# Nanobody mutations at the surface of a DksA C4-type domain protein

The surface this nanobody covers is made up of a group of β-strands, a helix beside them and nearby loops, with aromatic side chains set among charged ones. It belongs to a DksA C4-type domain-containing protein from Comamonas aquatica. The nanobody meets the strands and helix mainly through CDR3, while CDR1, CDR2 and framework residues gather around the loops. All structures here are computer models, and every binding outcome is predicted from them rather than measured.

Target sequence: MSAPLHPLLEDVQLECRNGWYNIVRVLCEQLQDQADRFGAPEPKVLEVKEKYGTLHFYANQCSQTQYALIELAEELSAHTCEVCGKAATLRRFGWLQTLCEEHAEDAGTC

Starting nanobody: QVQLVESGGGLVQPGGSLRLSCAASGSIIIVLDAGWYRQAPGKQRELVAHITSGGETGYADSVKGRFTISRDNAKNTVYLQMNSLKPEDTAVYYCNEDIRIRPSGGGGVLSSYESWGQGTQVTVSS

Residues are numbered sequentially along each chain, not by an antibody scheme. All mutations are in the nanobody. Each mutant is built on and compared with the baseline, meaning the best design up to that point.

## Asp33His and Ser104Arg

This mutant is expected to be a weaker binder than the starting design. In CDR1, Asp33 rests against target Tyr52 and hydrogen-bonds to target His56, while Ser104 in CDR3 has no lasting contact. The mutant cannot be placed reliably on the target. Losing the aspartate's hydrogen bond is a plausible cause, but the arginine may also contribute.

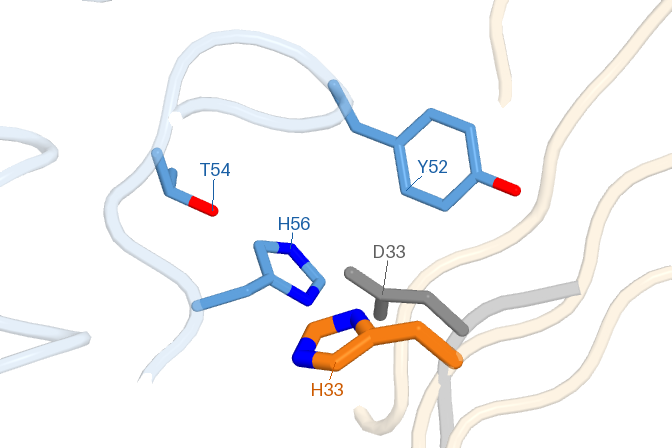
Asp33His near target Tyr52, Thr54 and His56, with the old side chain in gray, the new one in orange and target residues in blue. Dashes in these pictures mark polar contacts in a single prediction; a bond that most other predictions lack is treated as absent in the text.

## Ser112Pro

Ser112Pro comes out far behind in the prediction. Ser112 in CDR3 touches target Tyr67 and forms a main-chain hydrogen bond with Ala59 on a target strand. Proline has no amide hydrogen and restricts the backbone, so it probably disrupts this pairing. No dependable binding arrangement emerges.

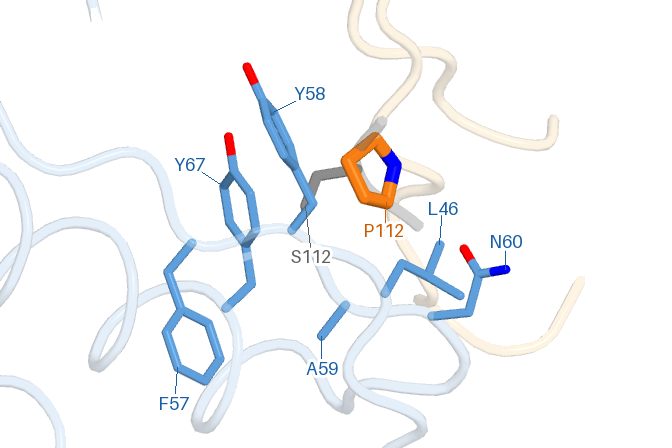
Ser112Pro with target Phe57, Tyr58, Ala59, Asn60 and Tyr67.

## Gly58Ser, Asn96Thr and Tyr113Trp

Together these mutations are expected to reduce affinity sharply. Gly58 in CDR2 grazes target Trp95. In CDR3, Asn96 hydrogen-bonds to target Lys51, and Tyr113 brushes target Leu46 and Tyr58. The mutant's position on the target is uncertain, and a lost hydrogen bond cannot be distinguished from crowding by the larger residues.

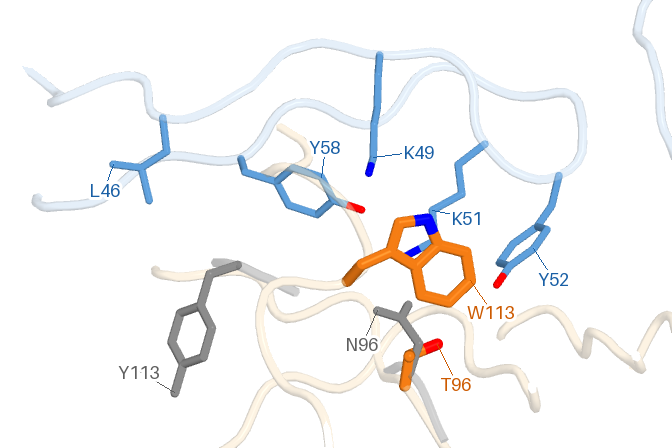
Tyr113Trp and Asn96Thr laid onto the baseline's pose, near target Leu46, Lys51 and Tyr58.

## Asp98Asn

Asp98Asn is expected to give a weaker binder. Asp98 in CDR3 forms a salt bridge with target Lys51, hydrogen-bonds to target His56 and Tyr58, and lies against the Tyr58 ring. Asparagine is nearly the same shape but neutral, and with it the model finds no convincing complex. This suggests that the negative charge matters here.

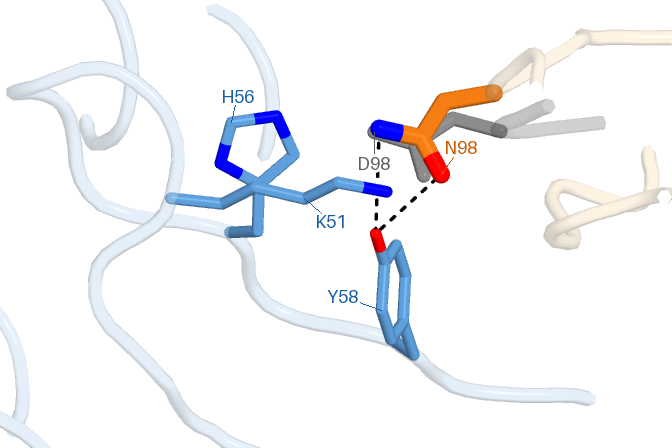
Asp98Asn beside target Lys51, His56 and Tyr58.

## Ser112Tyr

Ser112Tyr comes out far ahead in the prediction. Like serine, tyrosine pairs through its backbone with target Ala59 and touches target Tyr67. It also packs against Phe57 and Tyr58 on the target's strand and Ile70 and Glu74 on its helix, and hydrogen-bonds to Glu74.

The ring appears to fill a largely hydrophobic space between strand and helix that serine leaves open, with a polar partner available for its hydroxyl. Nanobody Ser111 loses its packing against target Asn60, apparently at little cost. This mutant becomes the baseline.

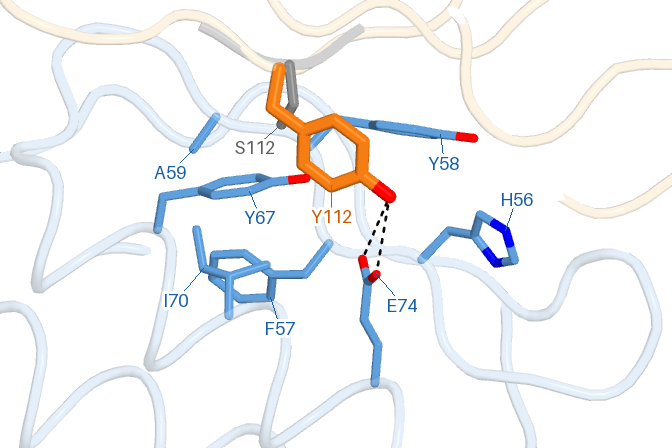
Ser112Tyr among target Phe57, Tyr58, Ala59, Tyr67, Ile70 and Glu74.

## Glu114Asp

Shortening this CDR3 side chain is expected to reduce affinity greatly. Glu114 forms salt bridges with target Lys49 and Lys51, packs against target Tyr58 and sits near the like-charged target Glu47. Aspartate keeps all of these, so the contacts do not explain the drop. Its shorter reach may give poorer geometry.

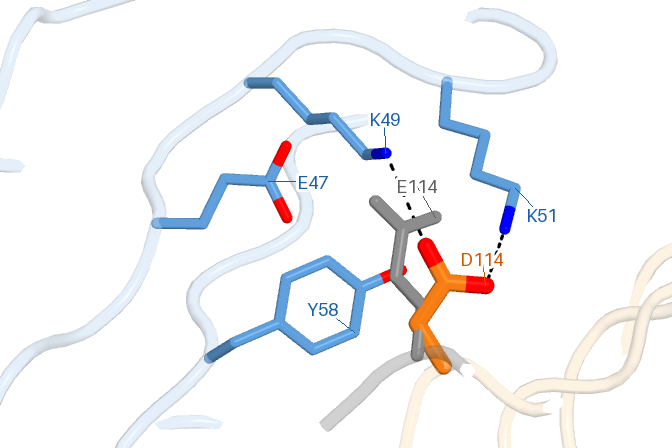
Glu114Asp with target Glu47, Lys49, Lys51 and Tyr58.

## Leu32Lys and Leu110Ile

This pair is expected to enhance affinity. Leu32 in CDR1 only skims target Tyr67, whereas lysine hydrogen-bonds to it and forms a salt bridge with target Glu71. Nanobody Arg100 loses its own bridge to Glu71, so that glutamate changes partners.

In CDR3, Ile110 keeps leucine's main-chain bonds to target Gln61 and Cys62 and its packing on target Gln64 and Tyr67, and adds packing against Cys62. Either the polar contacts or a closer hydrophobic fit could account for the gain. Both mutations enter the baseline.

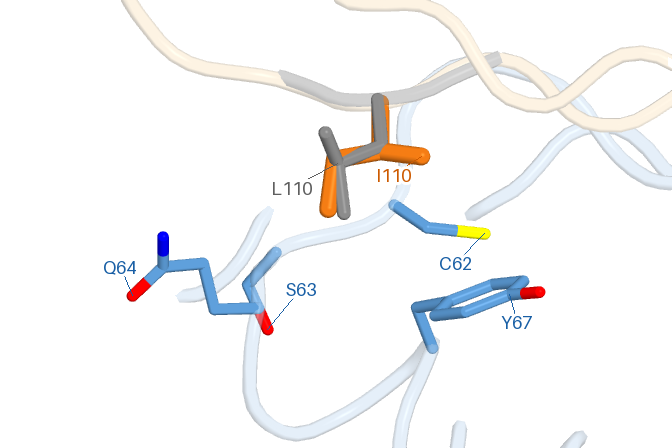
Leu110Ile beside target Cys62, Ser63, Gln64 and Tyr67.

## Asn96Ser, Asp98Thr and Glu114Gly

The prediction puts this mutant far behind the baseline. All three original CDR3 residues engage target Lys51, Asn96 by a hydrogen bond and the acids by salt bridges, and Glu114 also pairs with target Lys49. The replacements are neutral, and the complex is no longer well defined. Leaving the lysines without acidic partners is a likely cause, though the individual effects cannot be separated.

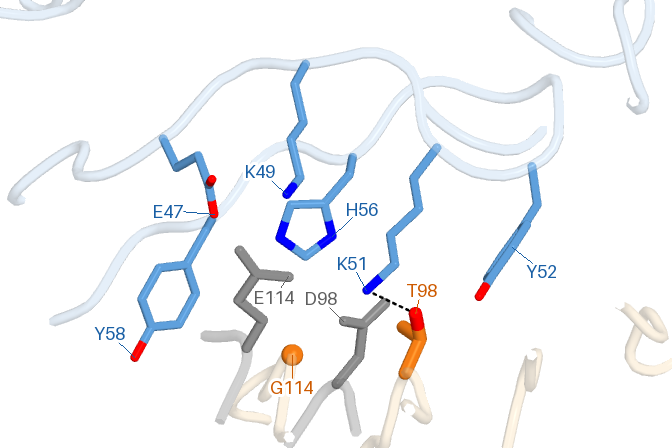
Asp98Thr and Glu114Gly near target Lys49, Lys51, His56 and Tyr58.

## Ala34Tyr and Glu114Val

A much weaker binder is expected from these mutations. Ala34 in CDR1 lightly touches target Tyr52, and a tyrosine may be too large for its place. Valine at 114 cannot replace glutamate's salt bridges with target Lys49 and Lys51. Either could explain why the model does not settle on a binding mode.

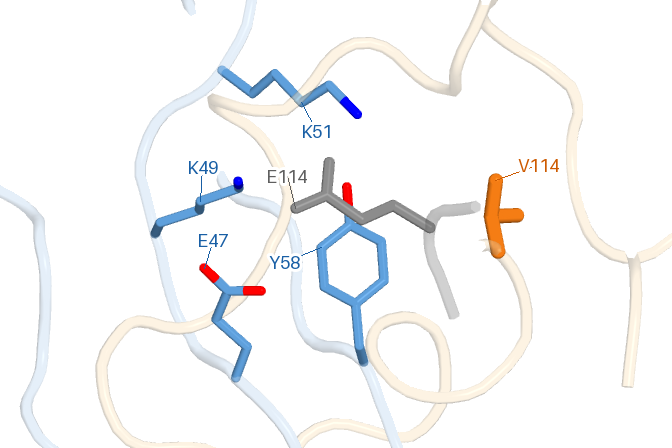
Glu114Val laid onto the baseline's pose, near target Glu47, Lys49, Lys51 and Tyr58.

## Val109Pro

Val109Pro comes out about level with the baseline in the prediction. Both residues lie against target Gln61. Unlike position 112, this CDR3 position makes no main-chain hydrogen bond to the target, which may be why proline is tolerated. The baseline keeps valine.

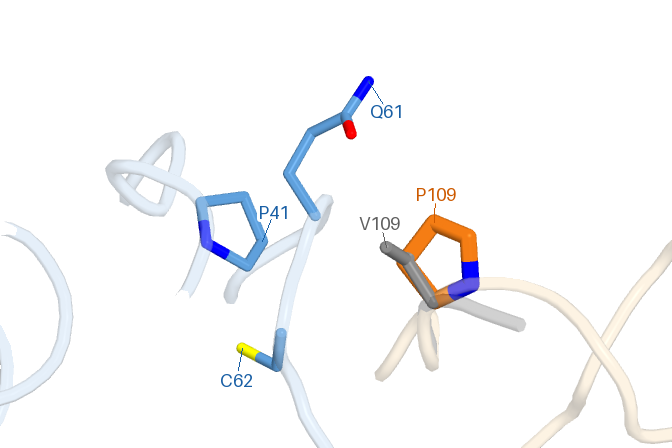
Val109Pro with target Pro41, Gln61 and Cys62.

## Ala34Leu and Asp98Trp

This combination is expected to reduce affinity substantially. Leucine adds bulk where Ala34 just reaches target Tyr52. Tryptophan puts a large neutral ring where Asp98 bonds with target Lys51, His56 and Tyr58. The modelled complex is unreliable, which fits a need for charge at 98, although the leucine may share responsibility.

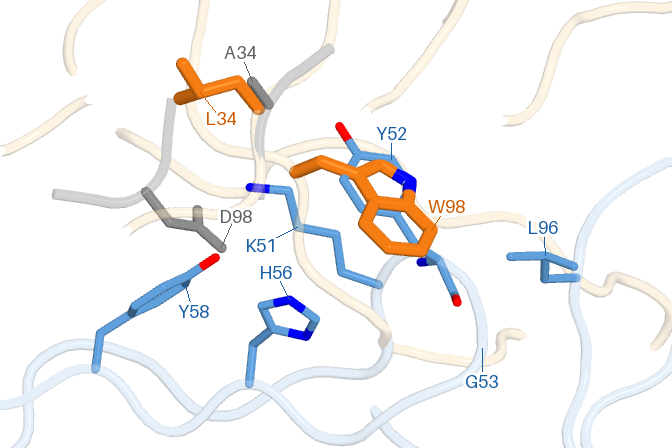
Asp98Trp and Ala34Leu laid onto the baseline's pose, near target Lys51, Tyr52, His56 and Tyr58.

## Tyr112Pro and Glu114Asp

These mutations come out far behind in the prediction. Proline removes the ring between the target's strand and helix and probably disturbs the pairing with target Ala59, while aspartate shortens the reach toward target Lys49 and Lys51. No trustworthy placement is found, consistent with the poor showing of each residue when introduced alone.

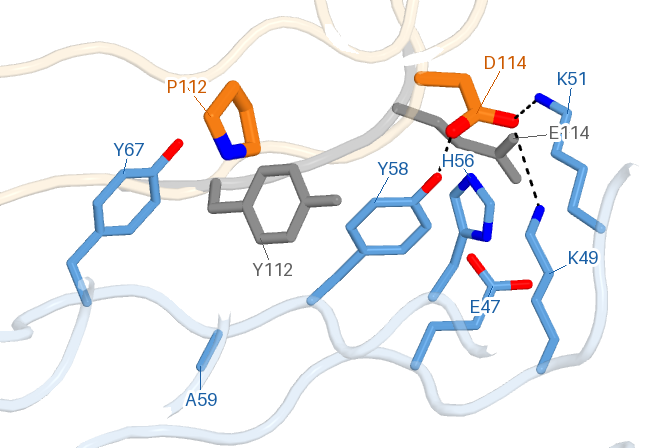
Tyr112Pro and Glu114Asp with target Lys49, Lys51, Tyr58, Ala59 and Tyr67.

## Gly58Glu and Ser111Pro

This mutant is expected to be a far weaker binder. Gly58 lies at the fringe of target Arg92 and Trp95, and Ser111 hydrogen-bonds to target Asn60. How the mutant would sit on the target is unclear. Proline removes a hydroxyl and may distort the CDR3 stretch that follows the target strand, while glutamate may crowd the CDR2 contact.

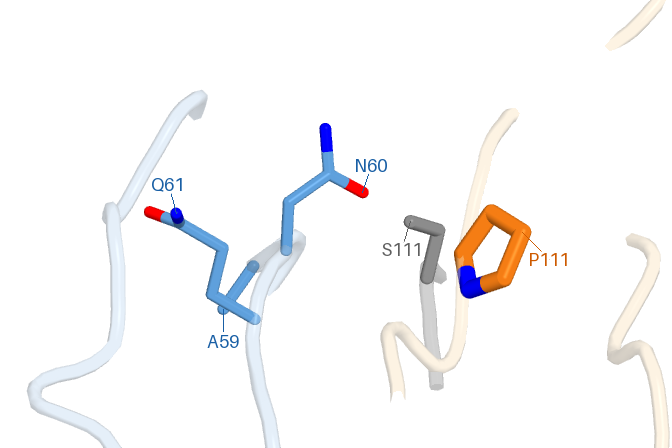
Ser111Pro beside target Ala59, Asn60 and Gln61.

## Tyr112Arg

A large reduction in affinity is expected for Tyr112Arg. Arginine keeps the main-chain bond to target Ala59 and the contact with target Tyr67, and forms a salt bridge with target Glu74. However, it loses the packing on target Phe57, Tyr58 and Ile70.

Elsewhere, nanobody Arg100 regains its bridge to target Glu71, Lys32 loses its hydrogen bond to target Tyr67, and Ile110 no longer packs on target Cys62. The added charge pairs evidently do not make up for the ring's fit.

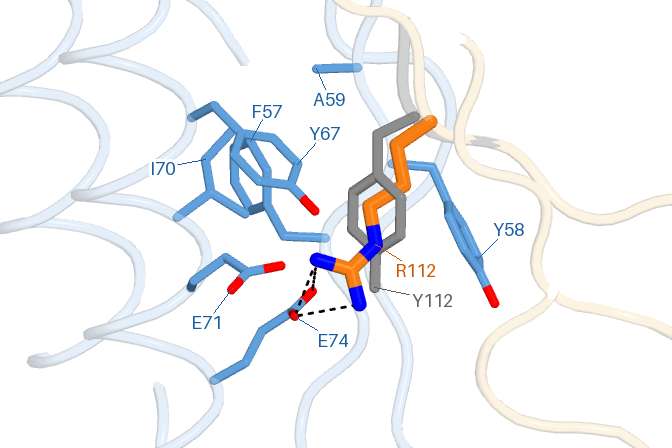
Tyr112Arg among target Phe57, Tyr58, Tyr67, Ile70 and Glu74.

## Glu114Pro

Glu114Pro falls far behind in the prediction. Proline offers no charge to target Lys49 and Lys51 and constrains the CDR3 backbone, and the model cannot place the nanobody with any certainty. Taken with the aspartate result, this suggests that the position needs both glutamate's charge and its length.

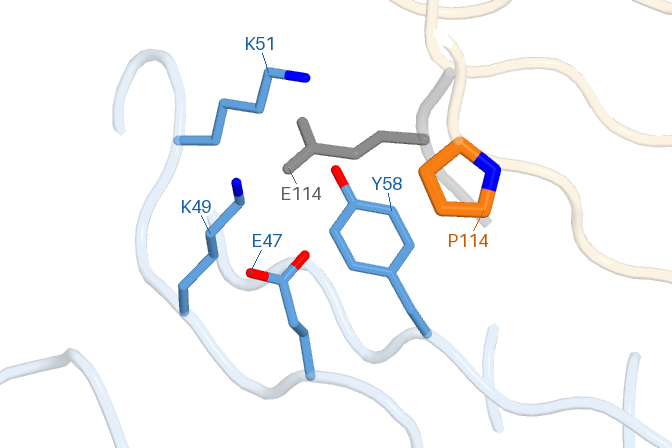
Glu114Pro near target Glu47, Lys49, Lys51 and Tyr58.

## Ile28Phe, Arg100Val and Ile101Val

This mutant is expected to be a stronger binder. Position 28 in CDR1 and position 101 in CDR3 make no persistent target contact before or after. Val100 packs against target Tyr67, as arginine does in the baseline, where it has no salt bridge to lose. The contacts leave the gain unexplained, and an effect on loop shape is only a possibility. All three mutations enter the baseline.

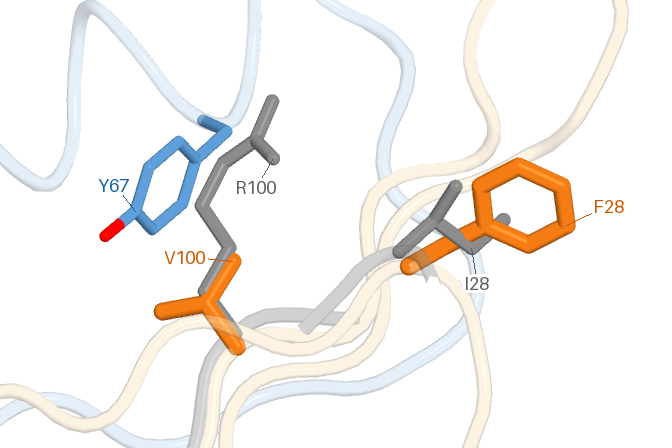
Arg100Val and Ile28Phe, shown with target Tyr67.

## Val109Phe and Tyr112Lys

The pair comes out behind in the prediction. Phe109 extends valine's contact with target Gln61 to target Pro41 and Cys62, and nanobody Ser111 gains packing on target Asn60. Lys112 keeps the bond to target Ala59, touches target Tyr58 and Tyr67, and forms a salt bridge with target Glu74, but gives up target Phe57 and Ile70. Nanobody Lys32 also loses its hydrogen bond to Tyr67.

As with arginine, loss of the ring at 112 is the likely cost, and the effect of Phe109 alone is unknown. The baseline is unchanged.

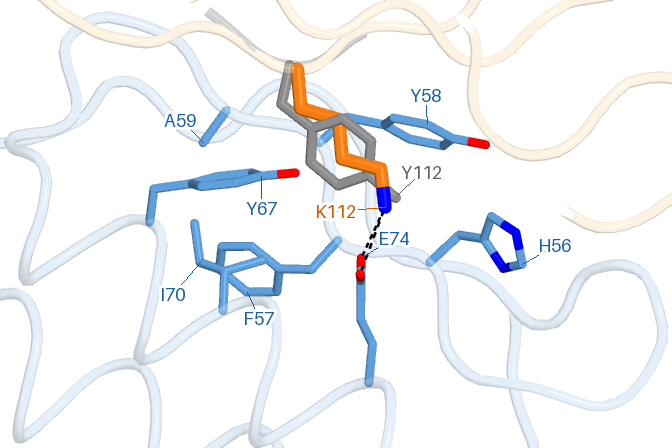
Tyr112Lys among target Phe57, Tyr58, Tyr67, Ile70 and Glu74.

## The final design

The best design carries Ile28Phe, Leu32Lys, Arg100Val, Ile101Val, Leu110Ile and Ser112Tyr. It is expected to be a much stronger binder than the starting nanobody, and its interface is modelled with confidence. In this complex, nanobody Arg102 also packs on target Tyr67, and Lys32 keeps its hydrogen bond to Tyr67 without a steady salt bridge to Glu71.

Final nanobody: QVQLVESGGGLVQPGGSLRLSCAASGSFIIVKDAGWYRQAPGKQRELVAHITSGGETGYADSVKGRFTISRDNAKNTVYLQMNSLKPEDTAVYYCNEDIVVRPSGGGGVISYYESWGQGTQVTVSS

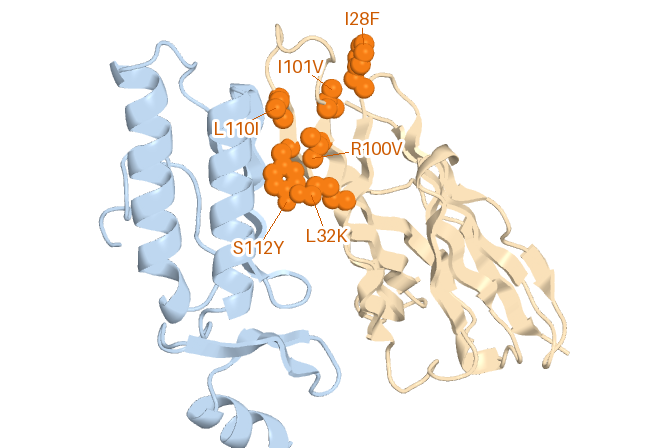
The whole final complex, with the target in pale blue, the nanobody in pale orange and side chains that differ from the start as orange spheres.

## What the predictions favor on this target

The predictions favor a CDR3 that pairs its backbone with target Ala59, Gln61 and Cys62 and places a tyrosine at 112, packed among target Phe57, Tyr58, Tyr67 and Ile70 and hydrogen-bonded to Glu74. They also favor aspartate at 98 and glutamate at 114, facing target Lys51 and Lys49, with Asn96 alongside.

Around target Tyr67, the preferred design has lysine at 32 and branched hydrophobic residues at 100 and 110, though none is tested alone. Nanobody Asp33, Tyr37, Leu47, His50, Glu56, Thr57 and Ala60 cover the patch around target Tyr52, Arg92 and Trp95 in both the starting and final designs. Of these, only Asp33 is ever varied.

The changes to avoid are neutralizing Asp98, shortening or removing the acid at 114, and putting proline or a basic residue at 112. Proline at 111 and larger residues at 34 or 58 are also suspect, though they appear only in combinations. Position 109 tolerates proline, but a new salt bridge is not predicted to substitute for the aromatic ring at 112.